# Editing a minibinder against Helicobacter HypA

The surface this binder covers on HypA, a hydrogenase maturation factor from Helicobacter, has two parts. One is an exposed strand edge, with backbone groups available for hydrogen bonding. The other is a neighbouring helical face that mixes hydrophobic and charged side chains.

The target sequence is: MHEYSVVQSFIELCGDYVRENDCQRVLEAKVKVGILSGIELGLFERALETFKVGSVLENAKIEYITQPLVLECRECGEVSETSKHLVQCPKCQSSEVKILDGEEMTLLHLEME

The starting minibinder, 66 residues long, is: QNVYPKDGSLNGYAGSYESYLRQYKTAKRIVRVIEERGLYGKTKRYRQIYNDAKAYIKELEEILAQ

Structure prediction before any mutation:
Amino acid sequence: MHEYSVVQSFIELCGDYVRENDCQRVLEAKVKVGILSGIELGLFERALETFKVGSVLENAKIEYITQPLVLECRECGEVSETSKHLVQCPKCQSSEVKILDGEEMTLLHLEME
Amino acid sequence: QNVYPKDGSLNGYAGSYESYLRQYKTAKRIVRVIEERGLYGKTKRYRQIYNDAKAYIKELEEILAQ
């Protein structure tokens, strides 16, 4: 359900770029997947295999990059990366942190023709 | 041609009318492409995709009629 709407957004965004650049299809795409995005990659890939039929992505190669949580601690000032899903400074264990990255799924790059 | 999107966020709008309408259009396209290309009988995978898309179209028609 969540994966379906994200897959739909992916296909639509790619379609917009293909059209805007007078291209026909996507050859390669690079996608960043935040560990707190709520996206299970296996489910996303399975949904994409269905949804891509007849789309600009039908024959595209997709590269996925897992993005750890990137935190800025408001108490100690440390900027850190963590693969844990706990939103807490890994140095001082404070929960007073700002999330800089790791919450979203993001299209980074397209190669089109 | 290479593009590096300025705003590449892929956040979906699950549960909105617009999200369901976009998914409906996609499911209809999938069915159409499989029919036009003669893919239904080619593999078990295309049969599964086709049947799932047709079932989802029916579900979405009920949702969108509310």

The binder's opening strand and loop run along target residues E104 to M112. Its first helix reaches target Q8, E12 and the patch around F51, while its second meets target Y4 and T50.

All structures and binding effects here are computed estimates that still need experimental confirmation. Each round edits the best design so far, called the parent, and every edit refers to a binder position.

## 1. Y4->M/I49->F

Should Y4->M/I49->F be considered a downgrade from the parent? Yes, it is a predicted downgrade. In the binder's loop, Y4 rests against target H109, whereas methionine only grazes target L108 and H109. On the second helix, phenylalanine keeps isoleucine's contact with target T50 and adds E49. Looser loop packing or an awkward aromatic ring could be responsible, but the pair does not separate them. The starting design remains the parent.

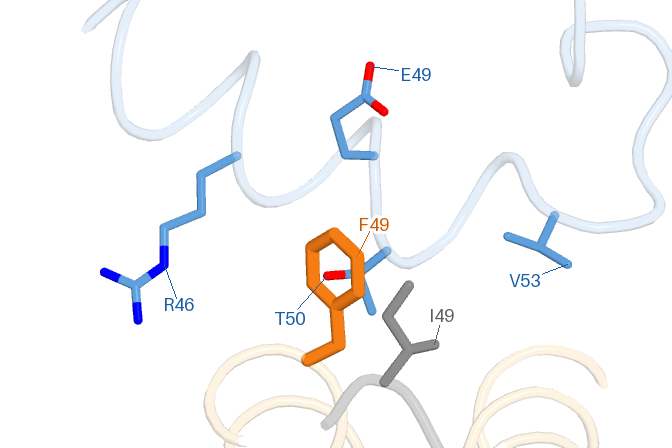
I49->F beside target R46, E49, T50 and V53, with the old side chain gray, the new one orange and target residues blue. Only one of the repeated predictions is pictured each time, with dashes for its possible hydrogen bonds; the text goes by what most predictions agree on, which may be fewer bonds.

## 2. N2->L

Does N2->L compromise binding relative to the parent? No, predicted binding is about the same. In the binder's strand, N2 lies against target H109 and hydrogen-bonds to it. Leucine keeps the packing without the bond, and the backbone of binder Q1 gains a hydrogen bond to target E111. The asparagine's bond appears replaceable, but the edit is not kept.

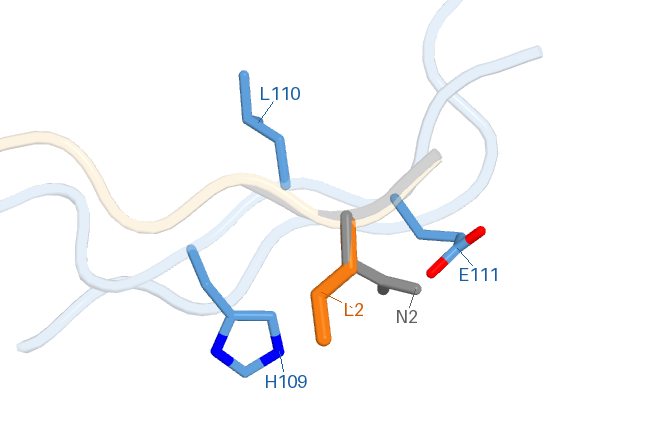
N2->L beside target H109, L110 and E111.

## 3. S9->I

True or false: S9->I would cost the binder some of its binding. False; it is predicted to gain binding. This loop position trades a hydrogen bond with target E104 for packing against the same residue. Nearby, binder N11 now contacts target V6 and E104 and bonds to the backbone of M105, although the binder's first helix loses contact with target G54 and S55. The branched isoleucine may steady the loop in a shape that seats N11. This design becomes the parent.

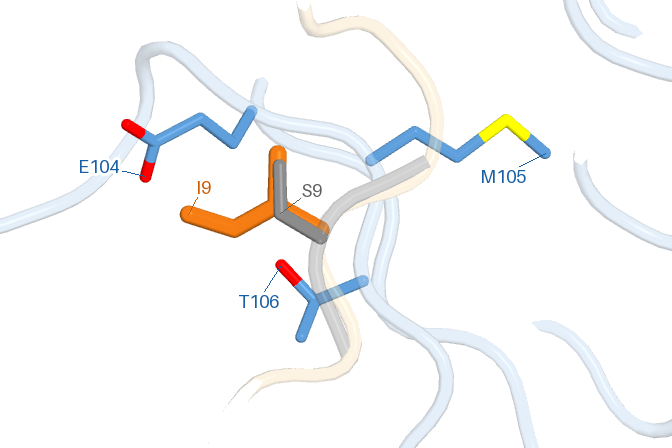
S9->I beside target E104, M105 and T106.

## 4. L10->K

Is the effect of L10->K on affinity enhancing, neutral or detrimental? Detrimental, by prediction. The loop leucine nestles among target F10, M105, T106 and L107 and pairs its backbone with M105. Lysine gives all this up for a backbone hydrogen bond to target S9, and binder G8 loses its pairing with target L107. A charged side chain probably cannot settle into this hydrophobic site, so the loop shifts. The parent keeps L10.

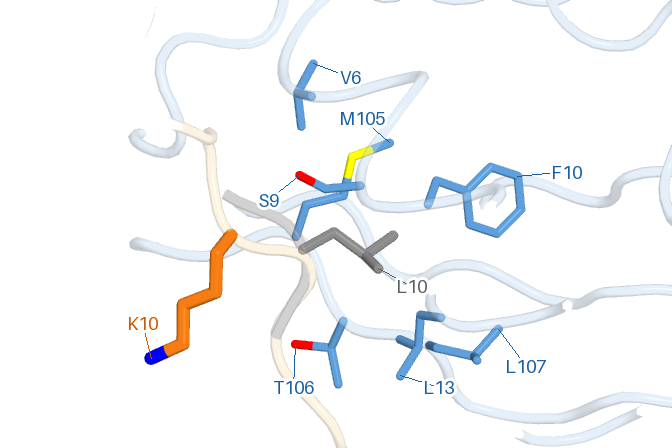
L10->K with target S9, F10, M105, T106 and L107.

## 5. N11->D

Would N11->D count as a step down from the parent? Yes, the prediction is a step down. Binder N11, also in the loop, touches target V6, E104 and M105 and hydrogen-bonds to the backbones of S37, E103 and M105. Aspartate is left with a bond from its own backbone to target S9. It lacks the amide that donates hydrogen bonds, and its charge is likely unwelcome near target E103 and E104. The edit is dropped.

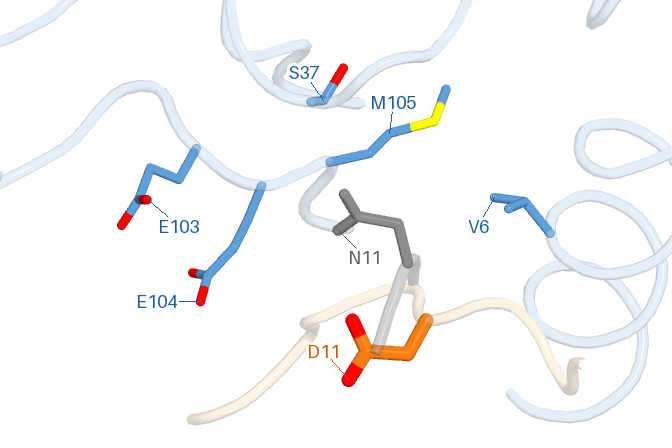
N11->D with target V6, S37, E103, E104 and M105.

## 6. I9->R

Does I9->R weaken the binder's hold on the target? Yes, it weakens the modelled binding. Arginine still lies against target E104 and adds a salt bridge to it. However, binder L10 loses target L107, and binder N11 no longer packs against target V6 and E104. As with serine here, a polar bond to E104 seems to be worth less than a well-seated loop. Isoleucine stays.

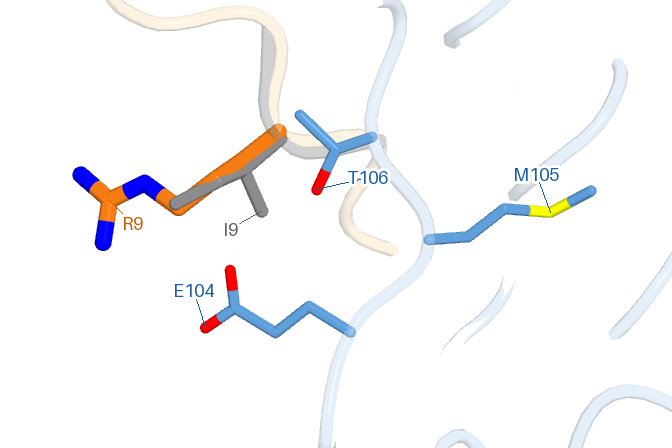
I9->R beside target E104, M105 and T106.

## 7. I49->Y

True or false: I49->Y would give up some binding. True, a loss is predicted. Binder I49 touches target T50 and V53. Tyrosine keeps both and adds packing and a hydrogen bond with target E49, so the contacts do not explain the loss. An aromatic ring may fit poorly here, which would also agree with round 1. The parent is unchanged.

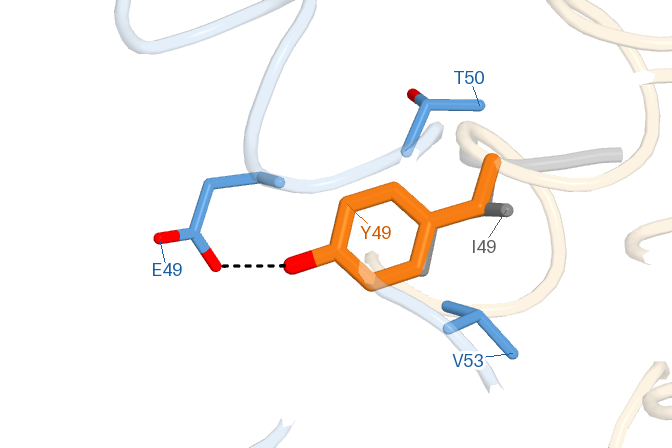
I49->Y beside target E49, T50 and V53.

## 8. L10->G/Y20->V

How should L10->G/Y20->V be classified: enhancing, neutral or detrimental? Strongly detrimental to predicted affinity. In the parent, binder L10 fills the site around target F10 and M105, while Y20 on the binder's first helix only brushes target S5. The variant cannot be placed reliably, so its contacts are unknown. Replacing a hydrophobic anchor with flexible glycine is a plausible cause, though the valine may contribute. Neither edit is kept.

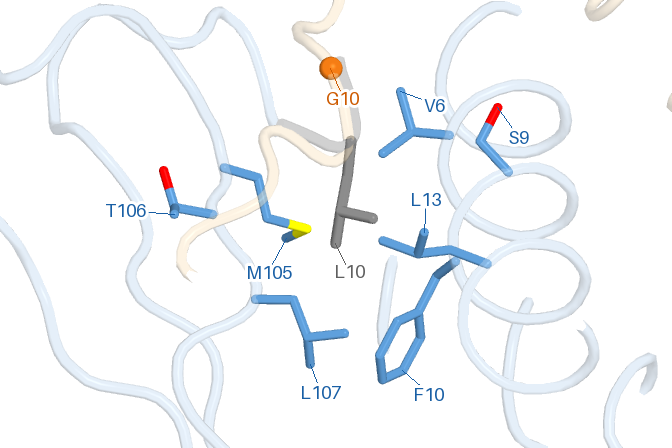
L10->G with target F10, M105, T106 and L107.

## 9. R22->K/Q48->R

Is R22->K/Q48->R a downgrade from the parent? No, it is a large predicted upgrade. On the first helix, lysine preserves arginine's packing and salt bridge with target E12 and also meets target Q8. On the second, Q48 hardly reaches target R46, whereas the new arginine lies against it. Binder I30 loses its contact with target T50.

Two arginines can stack despite their like charges, which may make the new pairing tolerable. Neither edit is tested alone, so the gain belongs to the pair, and both are carried forward.

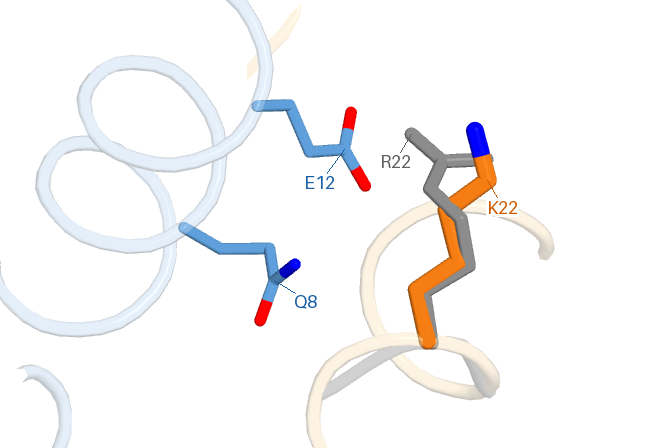
R22->K beside target Q8 and E12.

## 10. N11->S/K22->A

Does N11->S/K22->A compromise binding? Yes, it is expected to. Serine retains the bond to the backbone of target M105 and adds one to E104, but loses asparagine's packing against target V6, E104 and M105. Alanine still touches target Q8 but cannot form lysine's salt bridge with E12. Either shortened side chain could account for the decline, and the parent stands.

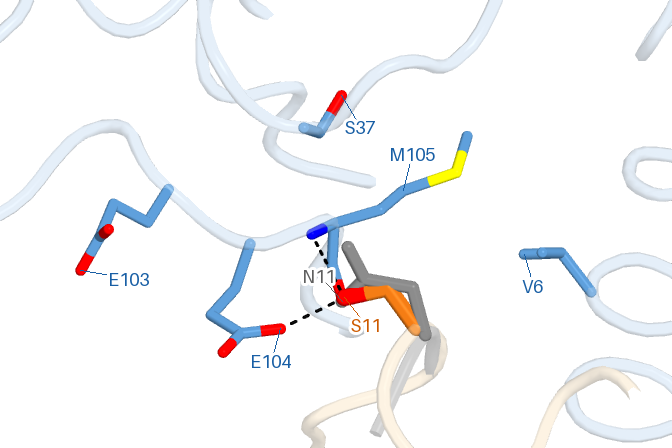
N11->S with target V6, S37, E103, E104 and M105.

## 11. K22->A/D52->R

True or false: K22->A/D52->R would cost binding. True, and the predicted loss is large. Alanine again removes the salt bridge with target E12. On the second helix, binder D52 pairs with target R46, while arginine in its place merely skims target T50. Each helix thus loses a charge pair, and extra positive charge near target R46 may add to the penalty. The separate costs are unknown, and both edits are discarded.

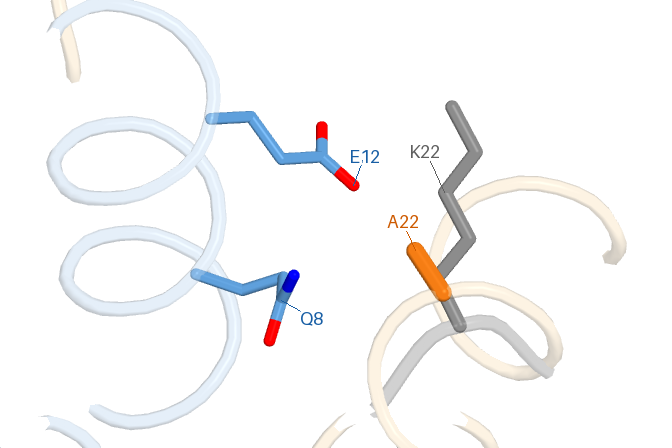
K22->A beside target Q8 and E12.

## 12. G8->F/Y56->Q

Is G8->F/Y56->Q enhancing, neutral or detrimental for affinity? It is computed to be severely detrimental. In the parent, binder G8 pairs its backbone with target L107, and Y56 on the binder's second helix leans against target Y4 and F51. No dependable bound arrangement emerges for the variant. Phenylalanine might distort a loop that needs glycine, or glutamine might fail to replace the aromatic packing. The parent keeps both original residues.

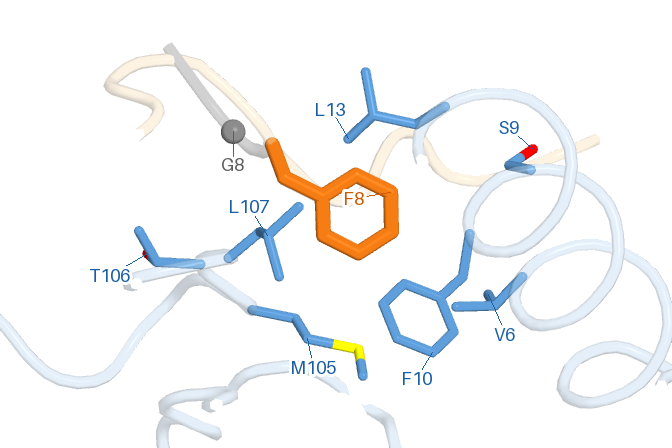
G8->F with target F10, L13, M105, T106 and L107.

## 13. L10->K

Should L10->K be considered a downgrade now that the parent carries K22 and R48? Yes, it is again a predicted downgrade. Leucine's contacts with target F10, M105, T106 and L107 give way to a glancing touch on target S9. Binder G8 also loses its bond to target L107, and binder I9 and N11 stop packing against target E104. The helix edits evidently do not make the loop anchor dispensable, and L10 stays.

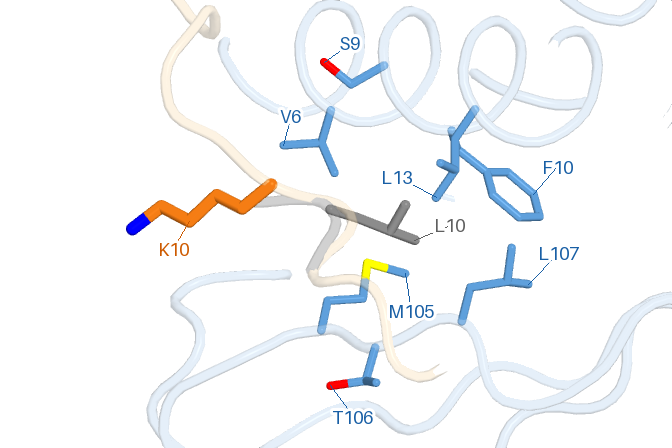
L10->K with target S9, F10, M105, T106 and L107.

## 14. I30->T

Does I30->T compromise binding relative to the parent? No, predicted binding improves. On the first helix, I30 touches target F51 and V53. Threonine keeps V53, trades F51 for T50 and hydrogen-bonds to the T50 backbone. Its neighbour, binder R29, gains a bond to the backbone of target F51 and contact with G54 and S55. Either the hydroxyl or the smaller size could be helping. This design becomes the parent.

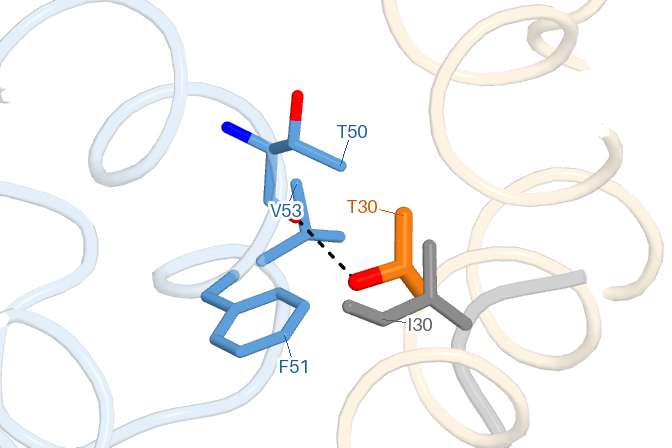
I30->T beside target T50, F51 and V53.

## 15. T30->V

True or false: T30->V would sacrifice some binding. False; predicted binding is retained. Valine resembles threonine in shape but has no hydroxyl, so it contacts target T50, F51 and V53 without the hydrogen bond. This suggests that being smaller than isoleucine matters more than the bond, although added packing could be compensating. With no clear gain, the parent keeps T30.

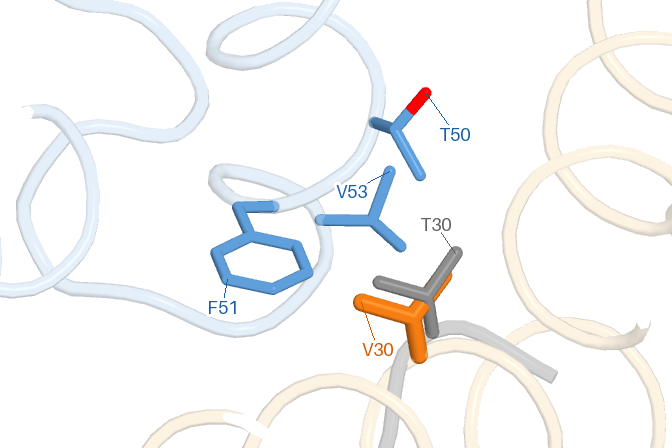
T30->V beside target T50, F51 and V53.

## 16. P5->I

Which describes the effect of P5->I on affinity: enhancing, neutral or detrimental? Neutral, as modelled. The loop proline rests on target Y17 and L107. Isoleucine extends that contact to target L108, H109 and L110 and, having the backbone NH that proline lacks, can pair with L108. Losing proline's rigidity may offset these additions. The edit is not carried forward.

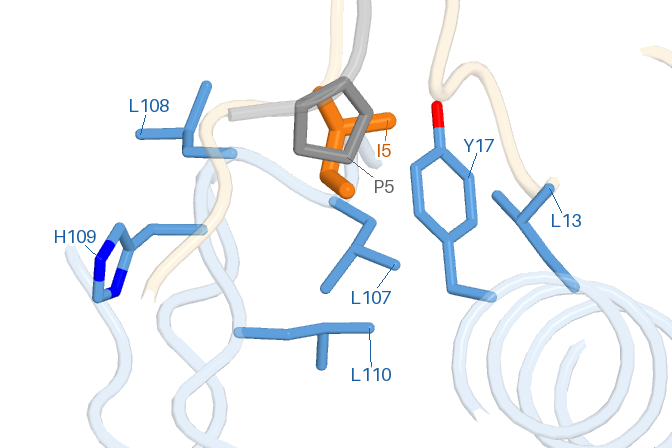
P5->I with target Y17, L107, L108, H109 and L110.

## 17. I49->M

Would I49->M be a downgrade from the parent? No, the prediction is essentially a lateral move. Methionine touches target E49 and T50 just as isoleucine does. Elsewhere, binder A27 gains contact with target F51, while binder Q23 and T30 lose some packing. A flexible, nonaromatic chain seems acceptable where tyrosine fares worse. The parent keeps I49.

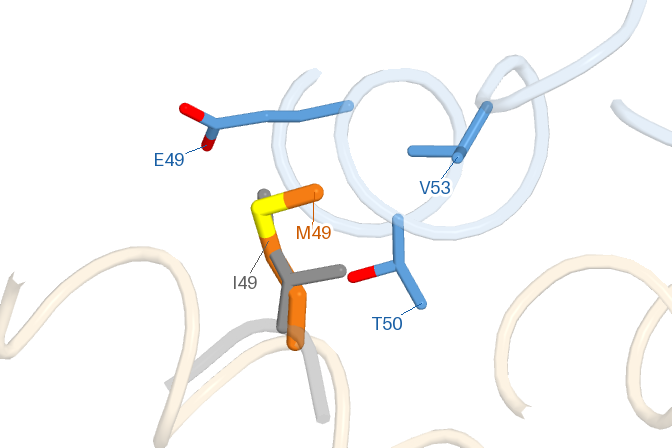
I49->M beside target E49, T50 and V53.

## What HypA wants from a binder

The best design comes from round 14 and carries S9->I/R22->K/I30->T/Q48->R. It is predicted to bind far better than the start, with a confidently modelled interface.

Its sequence is: QNVYPKDGILNGYAGSYESYLKQYKTAKRTVRVIEERGLYGKTKRYRRIYNDAKAYIKELEEILAQ

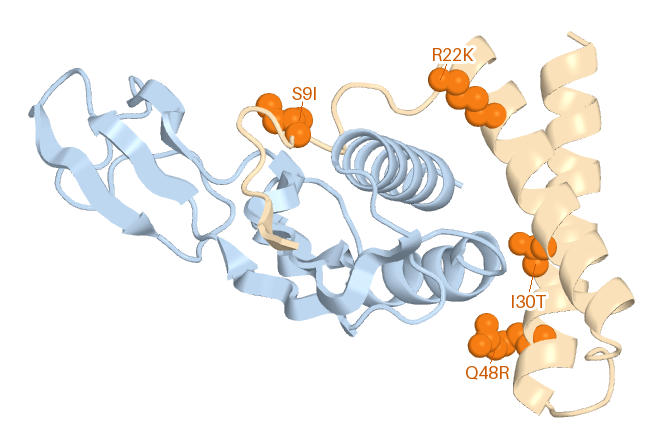
The whole final complex, with the target pale blue, the binder pale orange and side chains that differ from the start as orange spheres.

Along the target's strand edge, the predictions favor backbone pairing through binder Q1, V3, G8 and L10. In the loop, they favor isoleucine at 9 against target E104, a hydrophobic leucine at 10 near target F10, and asparagine's neutral amide at 11. Charged replacements at those three positions all fare worse, even when they add a salt bridge. Binder positions 2 and 5 tolerate the hydrophobic replacements tried.

On the helical face, the predictions favor a compact threonine or valine at binder position 30 and isoleucine or methionine at 49, where aromatic rings look best avoided. They favor binder K22 and R48 together, with salt bridges kept from K22 to target E12 and from binder D52 to target R46. Binder G8 and the aromatic Y56 also look worth preserving, though the evidence for them, as for the salt bridges, comes from paired edits. Throughout, extra contacts alone do not ensure better predicted binding, so each edit is best judged together with what happens to its neighbours.